Engineer: The target is a NUDIX domain-containing protein from Rhodobacterales: MIYKACPVALHPDGAPRRVPVFEHPLAGLQLVKGTVRAGEDPTRAAARELFEESGLETRAAIPLGQSDGIVAGERWHFALCRIAPPVRERWQHHCADDGGHLFKFHWIALDEPSDLPAPFDAALAQMRALL

The starting binder is a nanobody, with residues numbered sequentially along each chain: EVQLVESGGGLVQAGGSLRLSCVASGIAFSRLVMAWYRQPPGNERDWVATITVRNKNYADSVKGRFTVSRDNAKNTLYLQMNSLEPEDTATYYCWDFHYDIWGQGTLVTVSS

Co-folded model of the target and the binder:
Amino acid sequence: MIYKACPVALHPDGAPRRVPVFEHPLAGLQLVKGTVRAGEDPTRAAARELFEESGLETRAAIPLGQSDGIVAGERWHFALCRIAPPVRERWQHHCADDGGHLFKFHWIALDEPSDLPAPFDAALAQMRALL
Amino acid sequence: EVQLVESGGGLVQAGGSLRLSCVASGIAFSRLVMAWYRQPPGNERDWVATITVRNKNYADSVKGRFTVSRDNAKNTLYLQMNSLEPEDTATYYCWDFHYDIWGQGTLVTVSS
Repeated sequence: MIYKACPVALHPDGAPRRVPVFEHPLAGLQLVKGTVRAGEDPTRAAARELFEESGLETRAAIPLGQSDGIVAGERWHFALCRIAPPVRERWQHHCADDGGHLFKFHWIALDEPSDLPAPFDAALAQMRALL
Repeated sequence: EVQLVESGGGLVQAGGSLRLSCVASGIAFSRLVMAWYRQPPGNERDWVATITVRNKNYADSVKGRFTVSRDNAKNTLYLQMNSLEPEDTATYYCWDFHYDIWGQGTLVTVSS
């Protein structure tokens, strides 16, 4: 069983509810997620991955729930991450993983259809179900 | 102004039950993401339970024994604690995610 952390970072403006997505230069549109390290608290892992991939700093994080239905053989822990205003509507972040990539971030409406491919479309649906 | 006030703590024997309340004022309660935390004596504050509009989630140590709920008409969050153990001794806090506010806490002591 591989353990993944998926931060649910809500835009502080509140309505509509929005979460960050990024354009990976090689893999396309994604949600932030990452592997929970051995011995690491999954909620802290979610906040860590959010910072590493997006630069967003988490003021508070709480566990929302888990799902085994996103990717076969993986358990995804979802954590709600409070982001304090002001936040940028679009930004770029250099992520050092895989030799370094420039991720282009923007916000999407949580409750509306998205262009996210599998498995991120299922992850977004799980975010809706947990909130 | 937004305030949270916990109550219902006290002394209880192991195996017993308590129901904690957290009354919210100054906010529209029904759409909040709220949580219970506890701080054992001399220790860090630990997450206990989360309640959202659609879901409830619990720490493994309390799963099956504790139930979080809310009464939107009374602006009150509850924590029903059953089968209490001495390790549940702590000050219990409610917390609101949106406003990032804490109550003052209510002490629960579980005697053996």

Analyst: All structures and binding outcomes here are computed, and none has experimental support.

Engineer: Is mutating the binder's Arg54 to Thr worthwhile?

Analyst: No, predicted binding declines. In CDR2, Arg54 rests against the target's Leu131, near the like-charged Arg17. Thr removes that charge pairing and hydrogen-bonds to the backbone of Ala129 and Leu131, but the binder's Thr50 loses its bond to the target's Pro63.

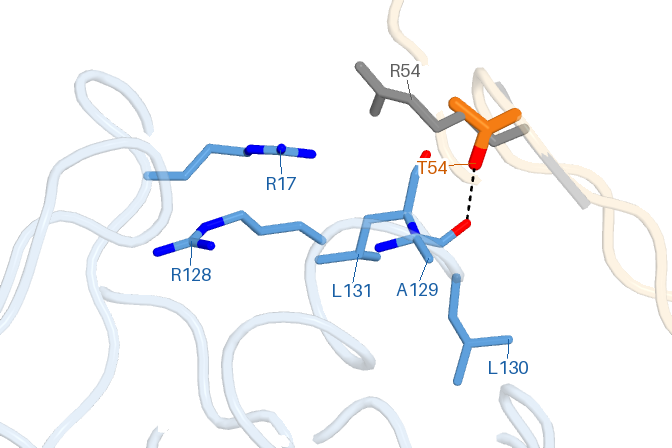
Arg54 to Thr near Arg17, Ala129 and Leu131, with the old side chain gray, the new one orange and target residues blue. These views use one predicted model apiece and draw its polar contacts as dashes; the description keeps to bonds found in a majority of the models.

Engineer: Is Arg54 to Asp a gain or a loss?

Analyst: A predicted loss. A negative charge might seem to suit the target's Arg17, but no salt bridge appears. The short Asp makes a main-chain hydrogen bond with Leu131 and no longer packs against it.

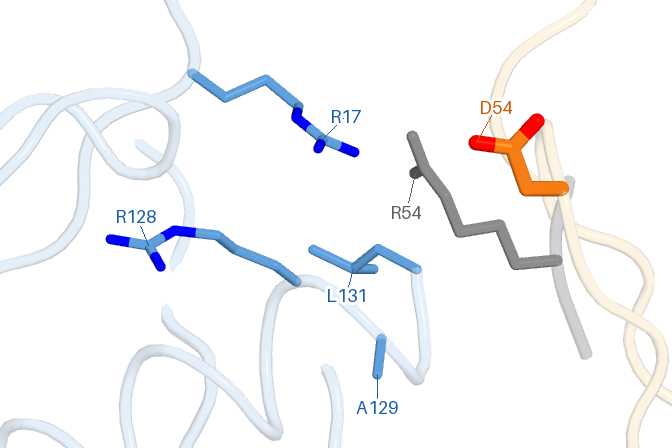
Arg54 to Asp, with the target's Arg17 and Leu131.

Engineer: What is the net effect of Arg54 to Gln?

Analyst: A net loss in modelled binding. Gln keeps the packing on the target's Leu131 and bonds to its backbone, but the binder's Thr50 again loses its bond. Being near Arg17 apparently costs Arg less than replacing it does.

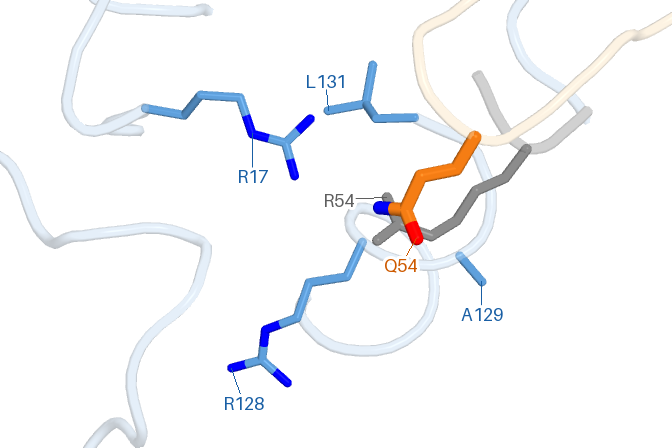
Arg54 to Gln, with the target's Arg17 and Leu131.

Engineer: Would Val53 to Pro be worth keeping?

Analyst: Yes, predicted binding improves, and this becomes the parent, the design that the next steps build on. Both residues only graze the target's Leu131, so contacts don't explain it. Proline restricts the backbone and may steady CDR2.

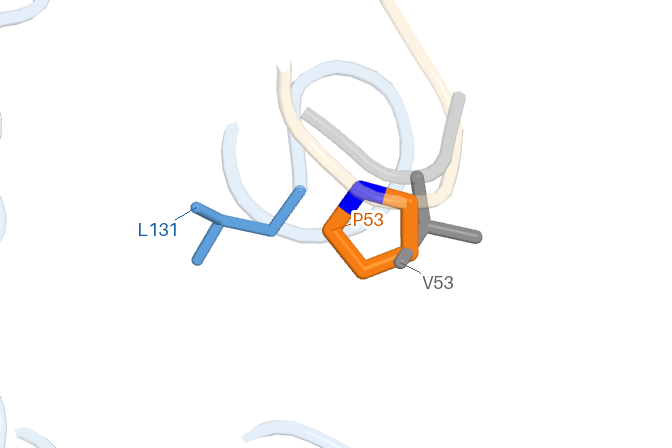
Val53 to Pro, beside the target's Leu131.

Engineer: Does Phe97 to Thr help or hurt?

Analyst: It hurts the prediction badly. The CDR3 ring lies across the target's Ile62, Leu80, Cys81 and Arg82. Thr packs only on Ile62, with a backbone hydrogen bond to Arg82, and the binder's Arg54 loses its main-chain bond to Leu131. Thr is probably too small to cover this patch.

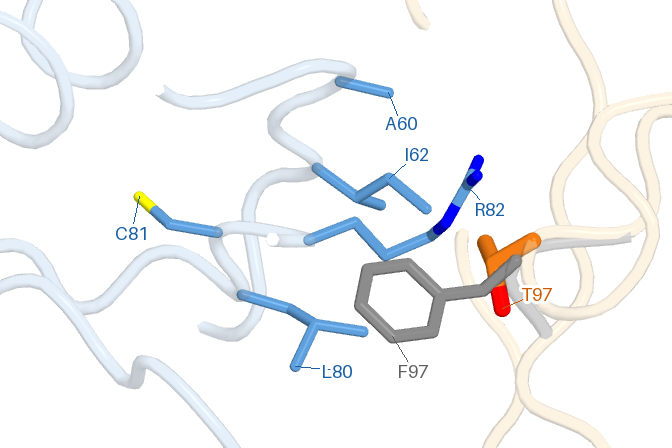
Phe97 to Thr, with the target's Ile62, Leu80, Cys81 and Arg82.

Engineer: What does Asp100 to Asn do overall?

Analyst: Computed binding falls. Asp100, in CDR3, forms a salt bridge with the target's Arg82. The similarly shaped Asn still packs there but is neutral, which suggests the charge matters. The binder's Arg54 also loses its main-chain bond to Leu131.

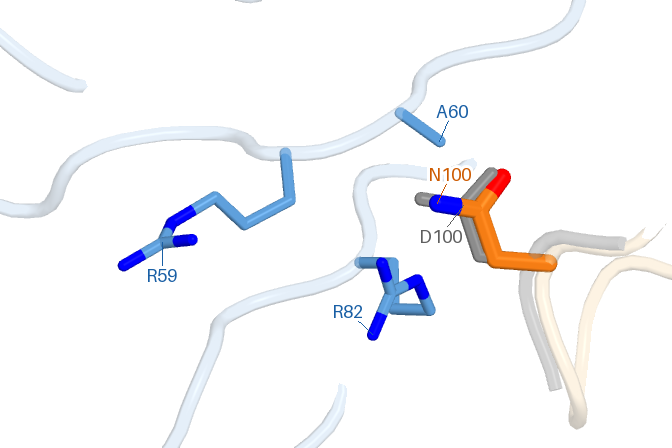
Asp100 to Asn, near the target's Arg59 and Arg82.

Engineer: Should we adopt Arg54 to Ile?

Analyst: No, predicted binding drops sharply. Ile packs on the target's Leu131 but lacks the parent's main-chain bond to it, and the binder's Asn55 comes away from Leu130. The branched side chain may unsettle the loop.

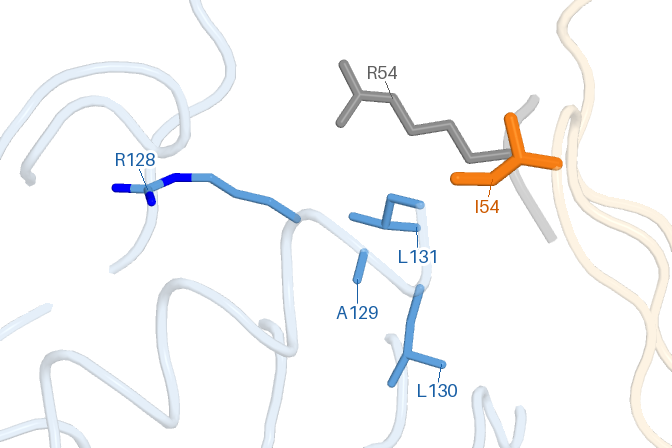
Arg54 to Ile, with the target's Leu130 and Leu131.

Engineer: Gain or loss for Asp100 to Tyr?

Analyst: A loss, in the prediction. Tyr settles against the target's Ala60, giving up both the packing and the salt bridge with Arg82. As with Asn, the missing negative charge is the likely cost.

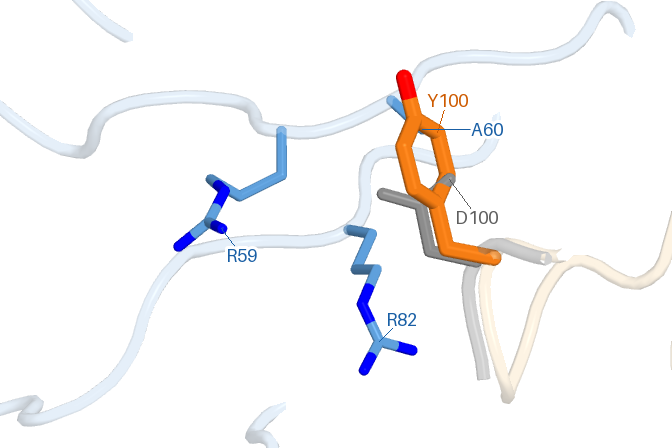
Asp100 to Tyr, with the target's Ala60 and Arg82.

Engineer: What is the net result of Trp95 to Phe?

Analyst: Essentially no predicted change, so the parent stays. In CDR3, Trp95 covers the target's Ala60 and Ile62. The smaller Phe keeps Ile62 while the binder's Phe97 picks up Ala60, which may compensate.

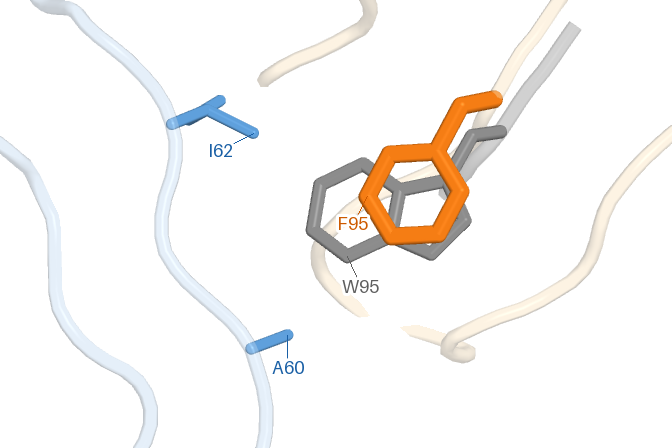
Trp95 to Phe, with the target's Ala60 and Ile62.

Engineer: Is Arg54 to Gly worth taking?

Analyst: No, modelled binding is much weaker. Both the packing and the main-chain bond with the target's Leu131 go, leaving only a glancing touch. Glycine may also loosen the loop.

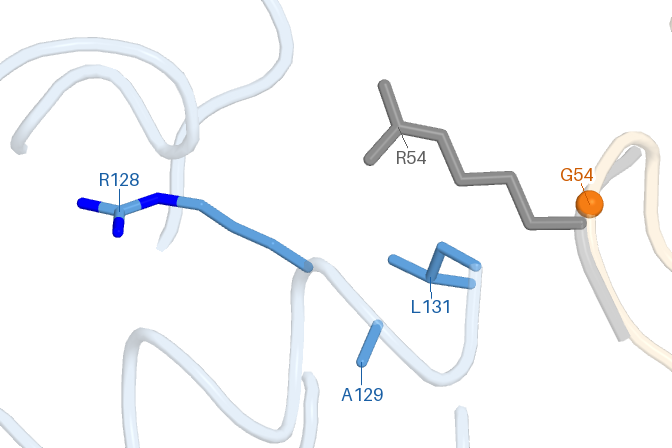
Arg54 to Gly, near the target's Ala129 and Leu131.

Engineer: Which way does Arg54 to Leu go?

Analyst: Toward a large predicted loss. Leu keeps both interactions with the target's Leu131, and the binder's framework Tyr37 gains packing on Ile62, so the contacts don't account for it. Since the polar replacements cost less, this site may prefer polarity, though those had a different parent.

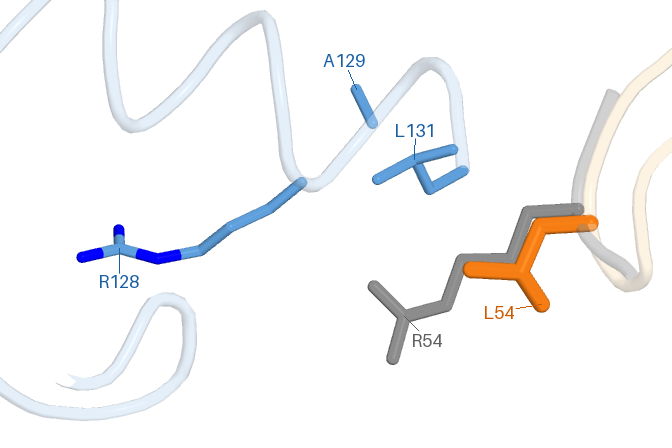
Arg54 to Leu, near the target's Ala129 and Leu131.

Engineer: How does Asn57 to Val net out?

Analyst: As a gain in predicted binding, making it the new parent. Asn57, in CDR2, touches the target's Leu64 and hydrogen-bonds to its backbone. Val gives up that bond but packs on both Leu64 and Gly65. A compact nonpolar group seems to suit this strand, even though the binder's Arg54 loses its main-chain bond to Leu131.

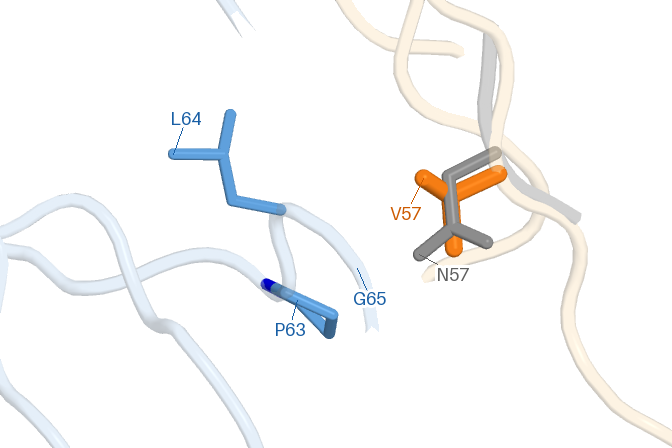
Asn57 to Val, with the target's Leu64 and Gly65.

Engineer: Are Val33 to Ile, Phe97 to Tyr and His98 to Tyr worth keeping together?

Analyst: Not especially; computed binding barely changes. Ile33, in CDR1, meets the target's Leu80 as Val does. Tyr97 trades Ile62 and Cys81 for Leu10, and Tyr98 preserves the backbone bond to Arg82. The binder's Tyr37 and Thr50 take up Ile62, so the packing looks mostly redistributed.

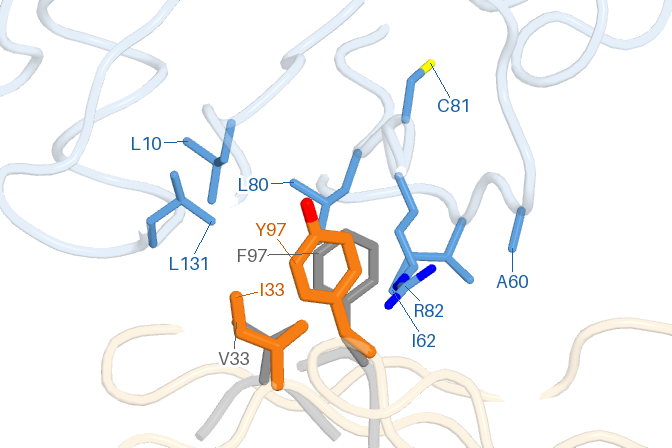
Phe97 to Tyr and Val33 to Ile, with the target's Leu10, Ile62, Leu80 and Arg82.

Engineer: Do Arg31 to Leu, Val33 to Ile and His98 to Phe make a gain or a loss?

Analyst: A predicted loss. Position 31 has no lasting target contact either way, and Ile33 stays on Leu80. Phe98 loses the backbone bond to the target's Arg82, only brushing it and Pro12, while contact with Ile62 passes from the binder's Phe97 to Tyr37. The lost bond is a plausible cause, but no mutation is isolated.

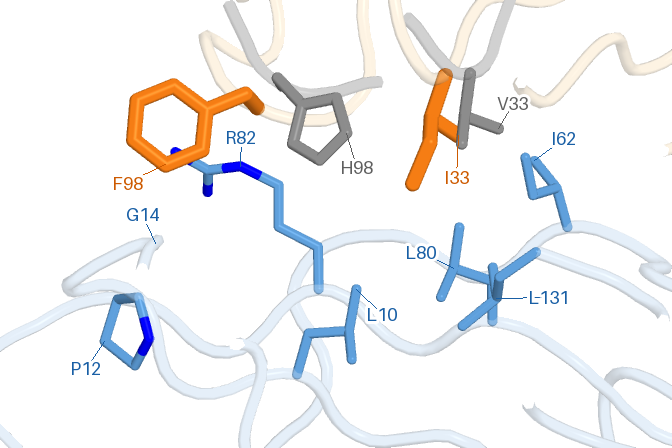
Val33 to Ile and His98 to Phe, with the target's Pro12, Leu80 and Arg82.

Engineer: What is the combined effect of Phe29 to Ala, Ser30 to Asn and Val57 to Gln?

Analyst: A steep fall in modelled binding. Positions 29 and 30, in CDR1, make no stable target contact before or after, and Gln57 packs on the target's Leu64 and Gly65 like Val. The contacts leave the cause open.

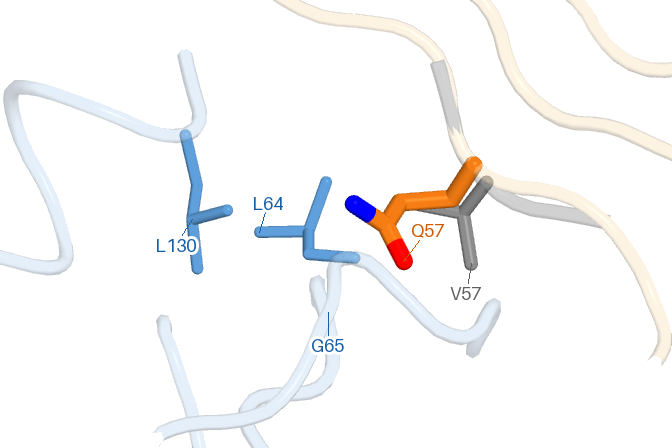
Val57 to Gln, with the target's Leu64 and Gly65.

Engineer: Would you keep Val33 to Ile, Val57 to Ala and Phe97 to Tyr?

Analyst: There is little reason to; predicted binding is about level. Ala57 scarcely reaches the target's Leu64 and Gly65, Ile33 holds Leu80, and Tyr97 again swaps Ile62 and Cys81 for Leu10. The binder's Tyr37 gains Ile62, so small effects may cancel.

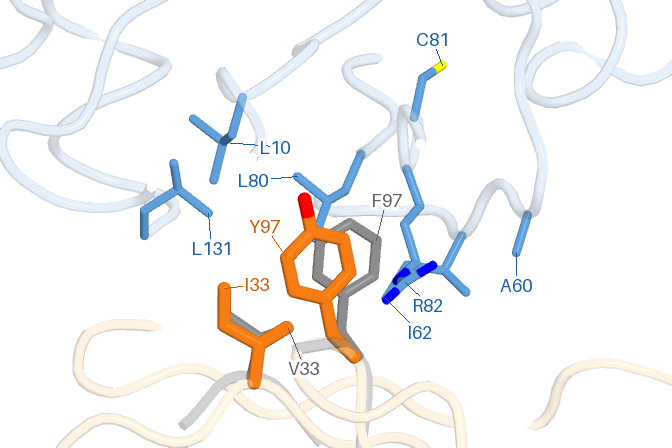
Phe97 to Tyr and Val33 to Ile, with the target's Leu10, Ile62 and Leu80.

Engineer: And Phe97 to Tyr alone, gain or loss?

Analyst: Seemingly neither; the prediction is a wash, and the parent stays. Tyr lets go of the target's Ile62 and Cys81 but keeps the packing on Leu80 and Arg82 and the backbone bond to Arg82. Given the Thr result, an aromatic ring over those two appears to be what counts.

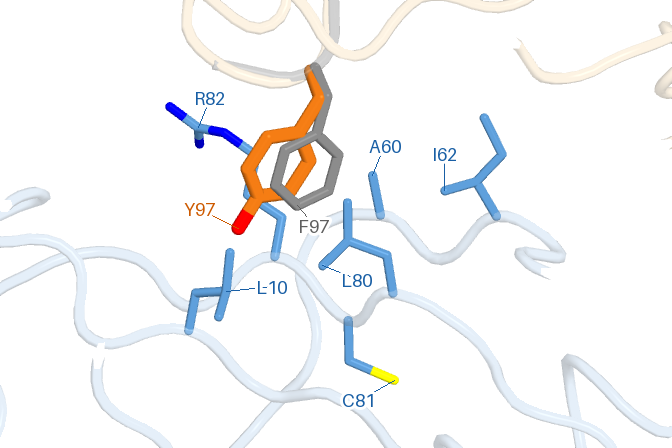
Phe97 to Tyr, with the target's Ile62, Leu80, Cys81 and Arg82.

Engineer: What is the net effect of Phe29 to Gly, Arg31 to Leu and Phe97 to Tyr?

Analyst: A net gain in predicted binding, and all three are kept. Tyr97 makes the same contacts as it does alone, and the binder's Tyr37 gains the target's Ile62. Neither CDR1 position engages the target steadily, before or after. Since Tyr97 alone is neutral, the CDR1 mutations probably contribute, perhaps through loop shape, but their shares can't be separated.

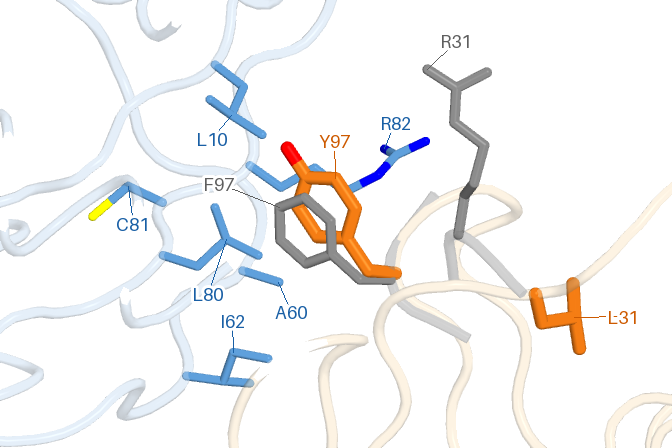
Phe97 to Tyr and Arg31 to Leu, with the target's Ile62, Leu80 and Arg82.

Engineer: Which design is best overall?

Analyst: That last one, with a confidently modelled interface and far better predicted binding than the start. It carries Phe29 to Gly, Arg31 to Leu, Val53 to Pro, Asn57 to Val and Phe97 to Tyr: EVQLVESGGGLVQAGGSLRLSCVASGIAGSLLVMAWYRQPPGNERDWVATITPRNKVYADSVKGRFTVSRDNAKNTLYLQMNSLEPEDTATYYCWDYHYDIWGQGTLVTVSS

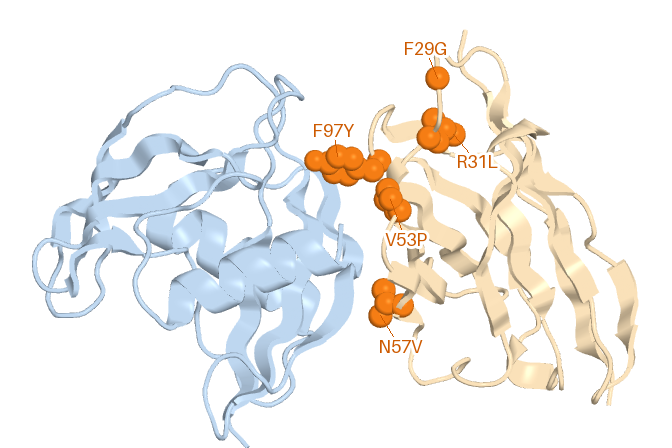
The final complex, with the target pale blue, the binder pale orange and side chains that differ from the start as orange spheres.

Engineer: So what does this target want from a binder?

Analyst: The predictions favor covering its largely nonpolar strands. The binder's Val33 meets Leu80, Tyr37 meets Ile62, Trp47 meets Pro63, and Val57 meets Leu64 and Gly65. Aromatic rings suit position 95, Trp or Phe over Ile62, and position 97, Phe or Tyr over Leu80 and Arg82. The target's Arg82 also takes a salt bridge from Asp100 and backbone bonds from binder positions 97 and 98.

In CDR2, Thr50, Thr52 and Asn55 hydrogen-bond to the target's backbone, and the models prefer Pro53 followed by Arg54 against Leu131. They disfavor a small side chain like Thr at 97, losing the charge at 100, and every replacement tried for Arg54, especially Ile, Leu and Gly.